A nanobody against a Chitinophaga PLAT domain-containing protein

A loop glycine, with no side chain to cover its backbone, marks the site studied here on a PLAT domain-containing protein from Chitinophaga. Beside it lie a short, charged helical stretch and a largely hydrophobic strand. All structures and outcomes below are computed, not measured.

Target: MMKHTLRVPGKALLATALFGIFLAACNDDDSPTPPPKRTKEYAFTVSTGTGGGKVTAKELTDSTFDLILRIDKSTRDTTYKFDLYKGKKEDGTLELFQTIGSIKSETTGAAIEAKWAGVKSVTVDGVTKKFNYDSLLKYKAFARVAFVRKDVTPNKDSIVAIGNIGGSAQ

Starting nanobody: DVQLQASGGGSVQAGGSLRLSCVASQNISDLFSMGWYRQVPGSQRERVALILGFFIGYAGSVEGRFTISRDNAKNSIYLQMNNLKPEDSAVYYCRAVLLEIYWGQGTQVTVSS

Predicted complex (target, then binder):
Amino acid sequence: MMKHTLRVPGKALLATALFGIFLAACNDDDSPTPPPKRTKEYAFTVSTGTGGGKVTAKELTDSTFDLILRIDKSTRDTTYKFDLYKGKKEDGTLELFQTIGSIKSETTGAAIEAKWAGVKSVTVDGVTKKFNYDSLLKYKAFARVAFVRKDVTPNKDSIVAIGNIGGSAQ
Amino acid sequence: DVQLQASGGGSVQAGGSLRLSCVASQNISDLFSMGWYRQVPGSQRERVALILGFFIGYAGSVEGRFTISRDNAKNSIYLQMNNLKPEDSAVYYCRAVLLEIYWGQGTQVTVSS
């Protein structure tokens, strides 16, 4: 079992004193260490000119995680929407699971990202449920990054990155 | 409301080719996705090919043989089907997604051994 973090239980009154006799000590390196915090990456399929991109899930605690959606190249003065949809991209349907963010790029060629931070629950159809790193790995979703075209009415989205995550990426 | 008109089905010998066409009643650049699905009696419709923005996806059984394409000026998508096999025989449906799912009427493809 790999150890990463361990609380020392109690004070080592075991002191000390004697050669090797701590019994005791009770301070135990034998306590289970918490499992290492996990990270998983999912590749985006990206449009020409976007360069690349990925989605990264980082476990923070047993009950919380971050999800980071990144594209490698953006266009100045372009607003990008970062969203999760239910199912897999191959389904071709548009059912929102979670809005992550709307980010305006200030510099052509700069990477941009949006973060779904400290996630511990989701609300779906008015019902809030626990949602941790393991929940994410099982949930069938895909991530999408699209910029908003403002040269037409009504405004339209142009997809620049798309990728299955969680259960859809198996 | 999106209306879809599919055409180009027919009968062909194994190894042959067909091209399906689907015309939409509105500007297809406004749609979230378009694609081709197929159904044999007794089965659910299955995805054959999908266009979702720049992303194009195929069913594994048709990859390398079928090509989906889009012509925005004609508000149309196409399915070029090459090296057809008897197992490709089905009714083929055009699908579009805006907010809701819209289906065209089917066009029969029959591939003889």

Numbering is sequential along each chain, without an antibody scheme. Every edit is to the binder, and each step is compared with the best design so far, called the working design.

Step 1. S29A changes a CDR1 serine that grazes target K156, and F54Y changes a CDR2 ring lying against target T45–S47 and I159–I162. The predicted association deteriorates sharply. No reliable pose emerges. The added hydroxyl may fit poorly between these segments, although S29A could also contribute.

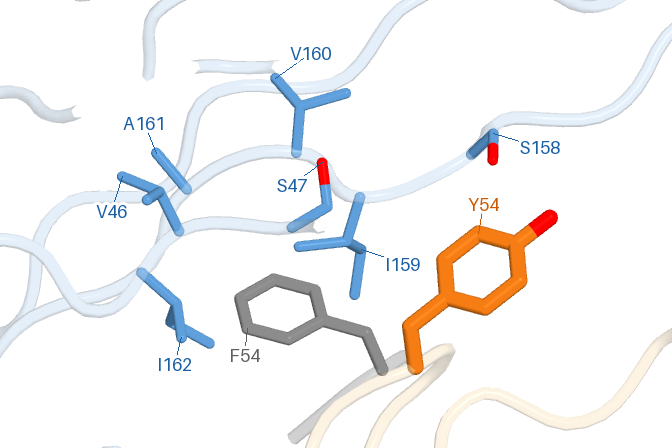
F54Y near target V46, S47 and I159–I162, with the old side chain gray, the new one orange and target residues blue. Dashes in these pictures mark polar contacts in a single prediction; the text follows the consensus of the predictions, so the two can differ.

Step 2. S29N and D30E alter the CDR1 pair facing target K156, with which D30 forms a salt bridge, while F55R replaces a CDR2 ring against target K89 and I162. Predicted binding suffers badly, and the binder cannot be placed with confidence. Glutamate keeps the charge but changes its reach, and arginine may be repelled by target K89.

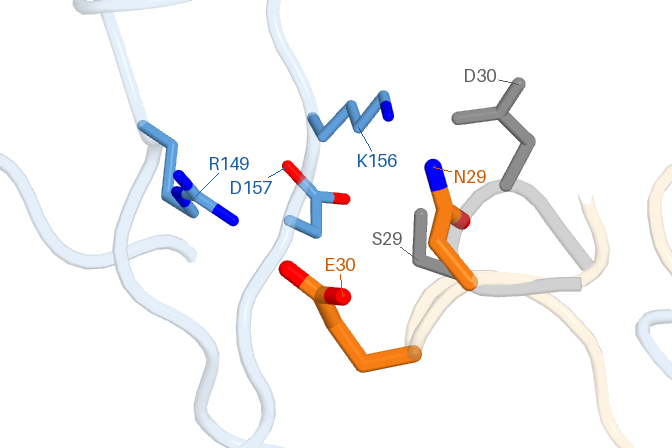
D30E and S29N, overlaid on the earlier pose, near target R149, K156 and D157.

Step 3. G53W enlarges a CDR2 glycine that brushes target I159, F54Y recurs beside it, and R95L removes a CDR3 arginine hydrogen-bonded to the backbone of target D91 and G92. The computed verdict is strongly detrimental. No dependable complex results. Leucine cannot make those bonds, and tryptophan may crowd the loop.

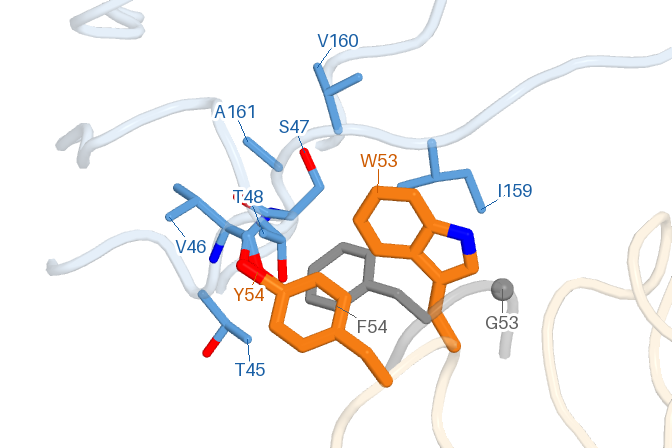
F54Y and G53W near target T45–T48 and I159–A161.

Step 4. F54H changes the ring between the two target segments, and L98T changes a CDR3 leucine at the fringe of target L94. Predicted affinity falls far below that of the working design, with no settled pose. Since L98 makes so little contact, the smaller, more polar histidine is the likelier cause.

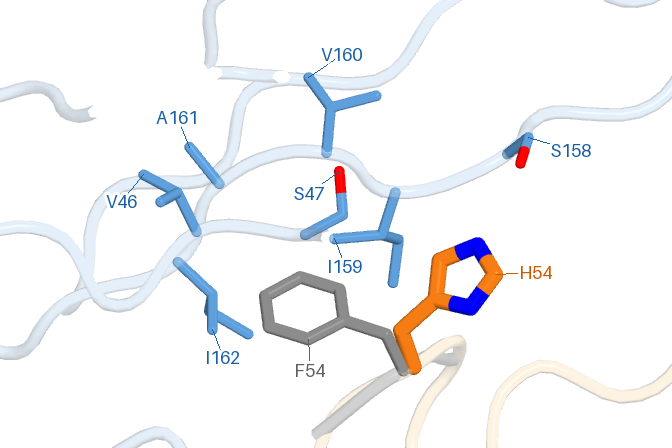
F54H, overlaid on the earlier pose, near target V46, S47 and I159–I162.

Step 5. F55W enlarges the ring against target K89 and I162, and E100R reverses a CDR3 charge with no stable target contact. The predicted outlook is positive, and both edits are carried forward. W55 additionally reaches target T45 and E90, R100 stays unengaged, and framework Y37 loses a hydrogen bond to the backbone of target D91. Broader packing may help, as may the change in charge.

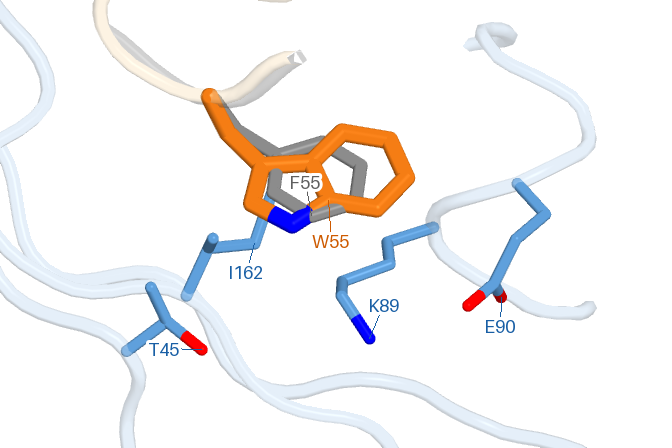
F55W with target T45, K89, E90 and I162.

Step 6. S33Q lengthens a CDR1 serine that rests on target G92 and hydrogen-bonds to its backbone, and F54Y again adds a hydroxyl beside the hydrophobic strand. The modelled association weakens greatly, leaving no credible pose. Glutamine may be too long for so close an approach, but F54Y has accompanied similar losses without it.

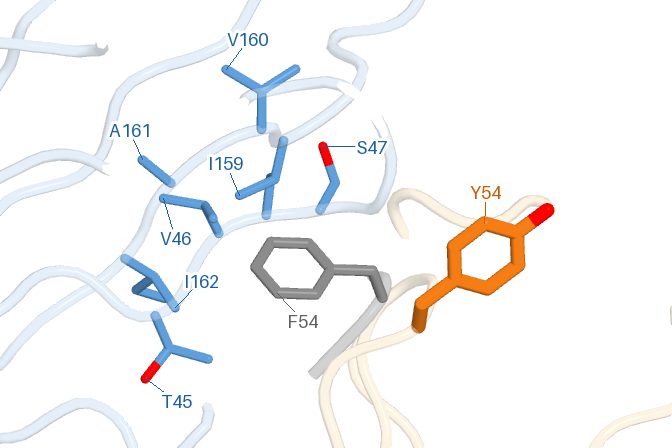
F54Y, overlaid on the earlier pose, near target T45–S47 and I159–I162.

Step 7. W55Q removes the ring covering target T45, K89, E90 and I162, and R95N shortens the side chain bonded to the backbone of target D91. Predicted binding suffers heavily. The placement becomes uncertain, perhaps because glutamine offers little nonpolar surface and asparagine lacks arginine's reach.

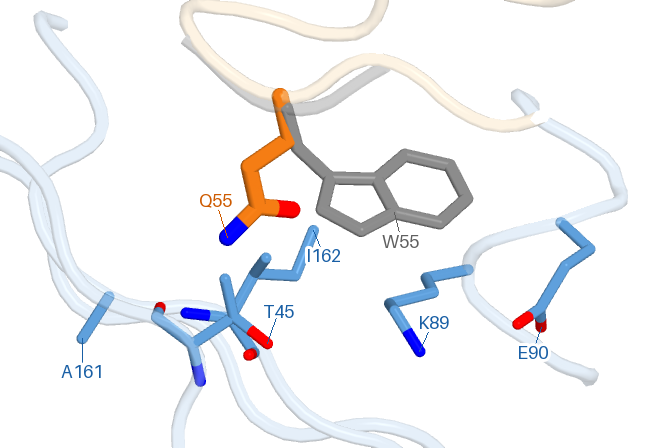
W55Q, overlaid on the earlier pose, near target T45, K89, E90 and I162.

Step 8. L52N and W55H change two CDR2 residues that both lean on target I162. The computed effect is severely detrimental, and no convincing pose remains. Both replacements are more polar and probably cover the isoleucine poorly.

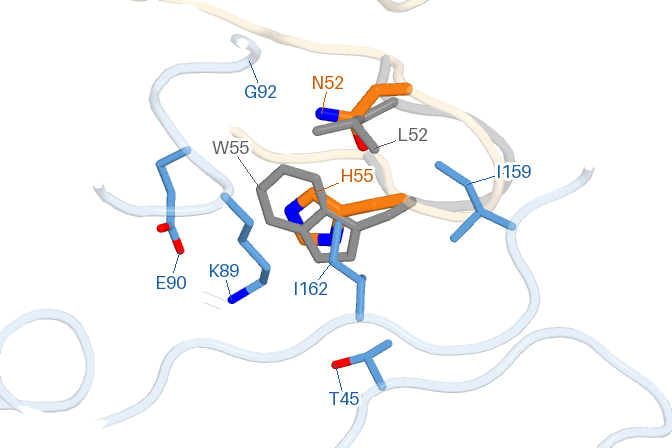
W55H and L52N, overlaid on the earlier pose, near target K89, E90 and I162.

Step 9. D30W replaces the acid paired with target K156, F32Y modifies the CDR1 ring on target G92–L94, and L50A trims a CDR2 leucine against target E90 and G92. Predicted affinity stands far below that of the working design. There is no trustworthy pose to inspect, but losing both a charge pair and leucine's packing could account for this.

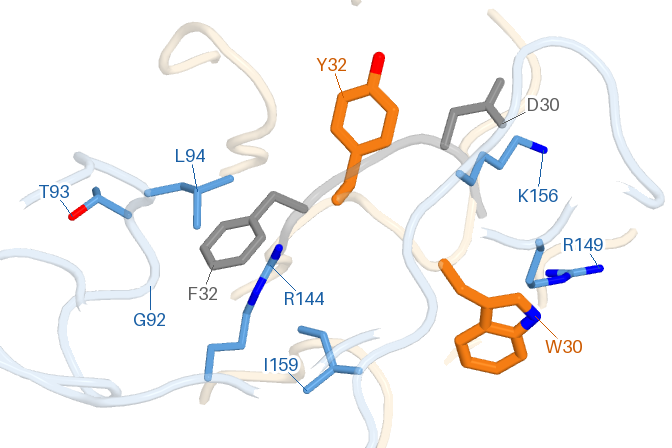
D30W and F32Y, overlaid on the earlier pose, near target G92–L94 and K156.

Step 10. F32Y returns on the ring over target G92–L94, now with L99R at a CDR3 position lacking steady contact. The binding outlook is predicted to be favorable, and this becomes the working design. Y32 keeps the same partners and R99 acquires none, so the contacts do not explain the gain. Tyrosine is evidently tolerated, which points to the other edits in step 9.

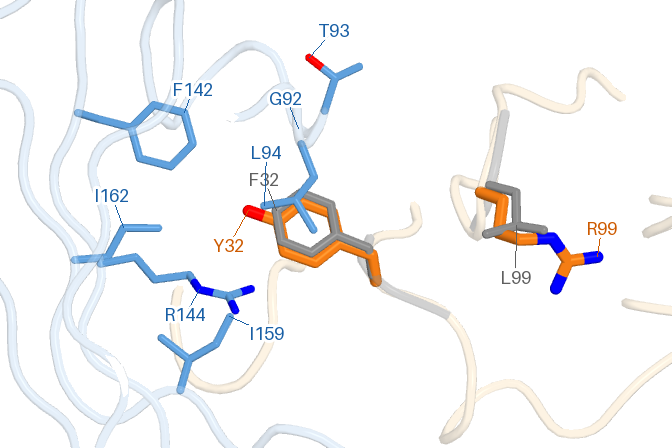
F32Y and L99R, with target G92–L94, R144 and I159.

Step 11. D30W again replaces the salt-bridge partner of target K156, L50Y enlarges the residue against target E90 and G92, and W55L shrinks the ring spanning target T45, K89, E90 and I162. The predicted association deteriorates markedly, and the pose shifts. W30 only skims target N155 and I159, Y50 keeps just target E90, and L55 keeps target K89 and I162. Binder L52 gains target I159, but S29 loses a hydrogen bond to target K156 and Y32 leaves target G92 and T93. CDR1 seems to have lost its anchorage.

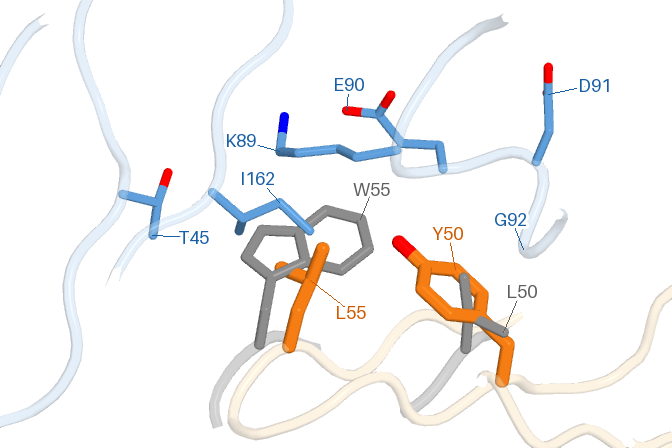
W55L and L50Y with target K89–G92 and I162.

Step 12. L52I reshapes the residue on target I162, W55F restores the smaller ring beside it, and G57S changes a CDR2 glycine without stable contact. Predicted binding improves, and all three edits are kept. I52 still meets target I162, F55 covers target T45, K89 and I162, and S57 lightly touches target E90. With contacts so similar, a better-seated CDR2 loop is a possible reason, though no edit is isolated.

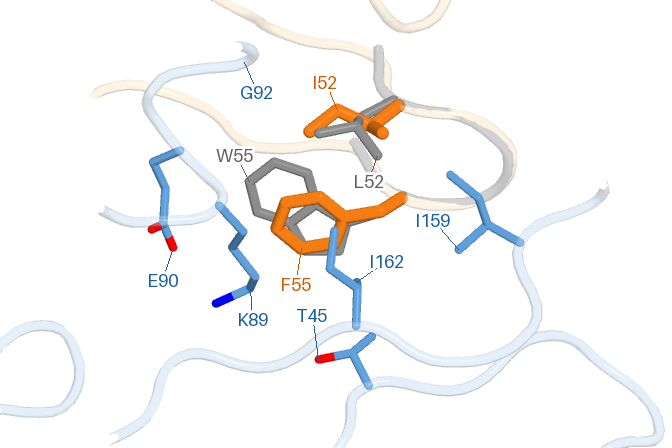
W55F and L52I with target T45, K89, E90 and I162.

Step 13. D30S removes the charge facing target K156, F54V shrinks the ring against target T45–S47 and I159–A161, and V97E charges a CDR3 residue resting on target T93. The computed verdict is highly unfavorable, with no well-defined pose. Lost charge pairing, reduced packing and an acid near the target's acidic helix could each contribute.

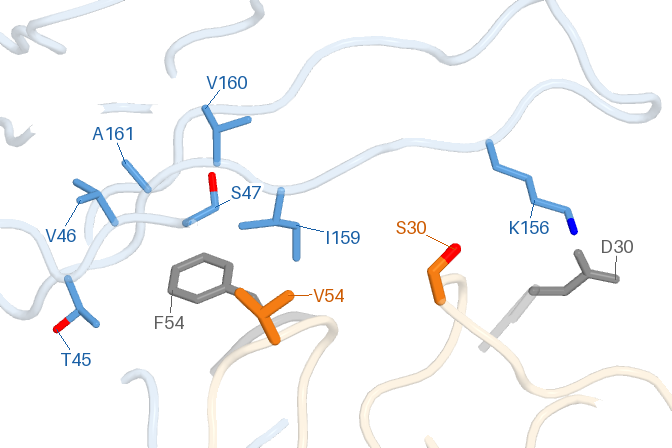
F54V and D30S, overlaid on the earlier pose, near target T45–S47, K156 and I159–A161.

Step 14. Y32E replaces the ring now on target G92–L94 and I159, and S33V removes the hydroxyl bonded to target G92. Predicted affinity stands below that of the working design. E32 retains only target L94, while V33 contacts target G92 and L94 without the hydrogen bond. Binder Y37, R47 and R95 form new bonds to the target backbone, but R95 releases target D91, and L50 and V97 lose packing. The new bonds apparently cannot compensate.

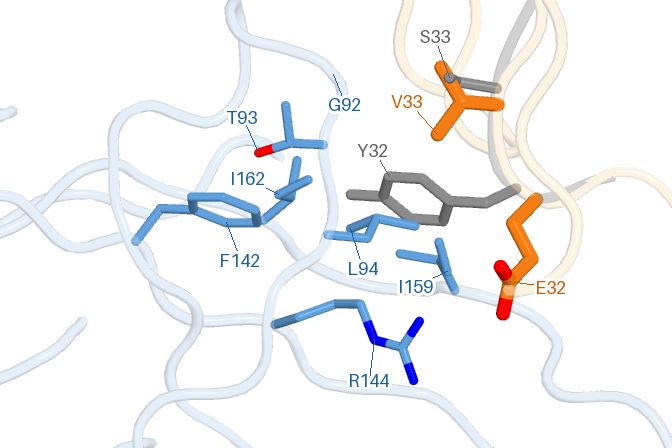
Y32E and S33V with target G92–L94 and I159.

Step 15. Y32F, I52L and S57G restore starting residues at positions touching, respectively, target G92–L94 and I159, target I162, and, faintly, target E90. The predicted outlook is strongly negative. F32 exchanges target I159 for R144, L52 adds target G92, G57 loses contact, and binder V97 leaves target T93. Other contacts are gained, so the size of the loss is hard to explain. Only R99 and R100 distinguish this variant from the start, suggesting that they are insufficient alone.

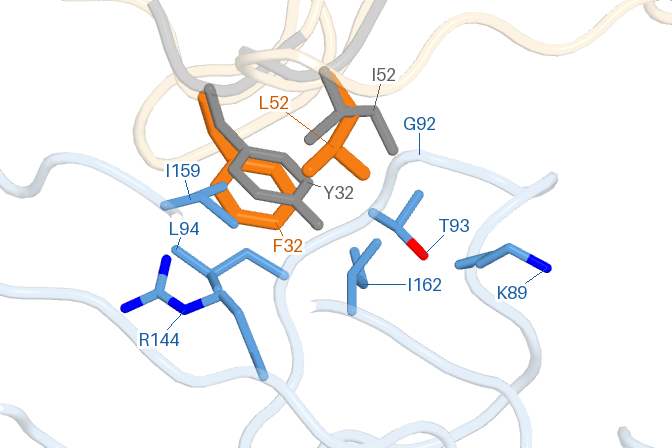
Y32F and I52L with target G92–L94, R144, I159 and I162.

Step 16. Y32T and F54I replace the rings on the target's glycine loop and hydrophobic strand. The modelled association deteriorates. T32 has no lasting contact, and I54 holds target T45–S47 and I159 but loses V160 and A161. Binder L31 and S33 gain some packing, while S29 loses target K156 and I101 loses target T93. The smaller side chains seem unable to span the same surface.

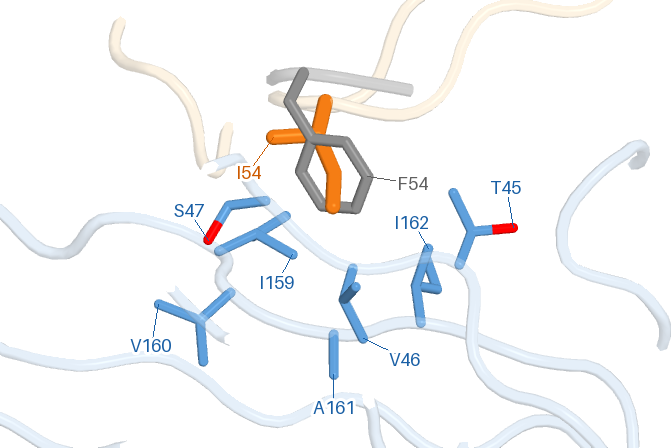
F54I with target T45–S47 and I159–I162.

The best design comes from step 12. It carries F32Y, L52I, G57S, L99R and E100R, has a confidently modelled interface, and is predicted to bind far better than the start.

Final nanobody: DVQLQASGGGSVQAGGSLRLSCVASQNISDLYSMGWYRQVPGSQRERVALIIGFFISYAGSVEGRFTISRDNAKNSIYLQMNNLKPEDSAVYYCRAVLRRIYWGQGTQVTVSS

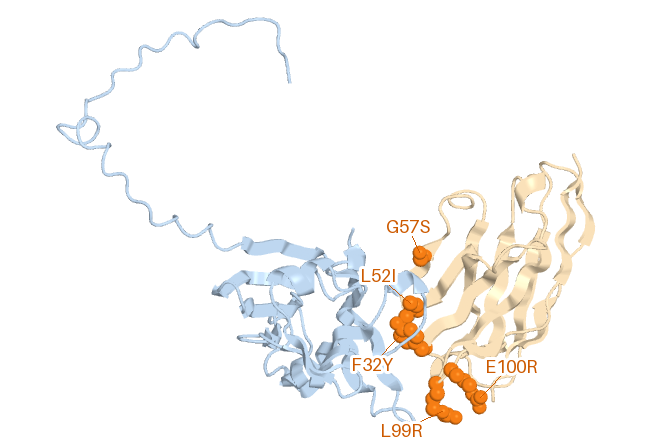
The final complex, with the target pale blue, the binder pale orange and side chains differing from the start as orange spheres.

Because edits always came in groups, what this target wants remains an inference. The predictions favor phenylalanine at binder position 54, between target T45–S47 and I159–A161, and phenylalanine or tryptophan at 55, against target K89 and I162. They favor tyrosine at 32 over the target's G92–L94 loop, with aliphatic support from L50 and I52. On the polar side, they favor binder S29 and D30 facing target K156, a small S33 bonding to the backbone of target G92, and a long R95 reaching that of target D91. The changes to avoid are those that recur in weaker predictions: replacing F54, even with tyrosine, putting polar or nonaromatic residues at 55, removing the ring at 32, and altering D30, S33, L50 or R95.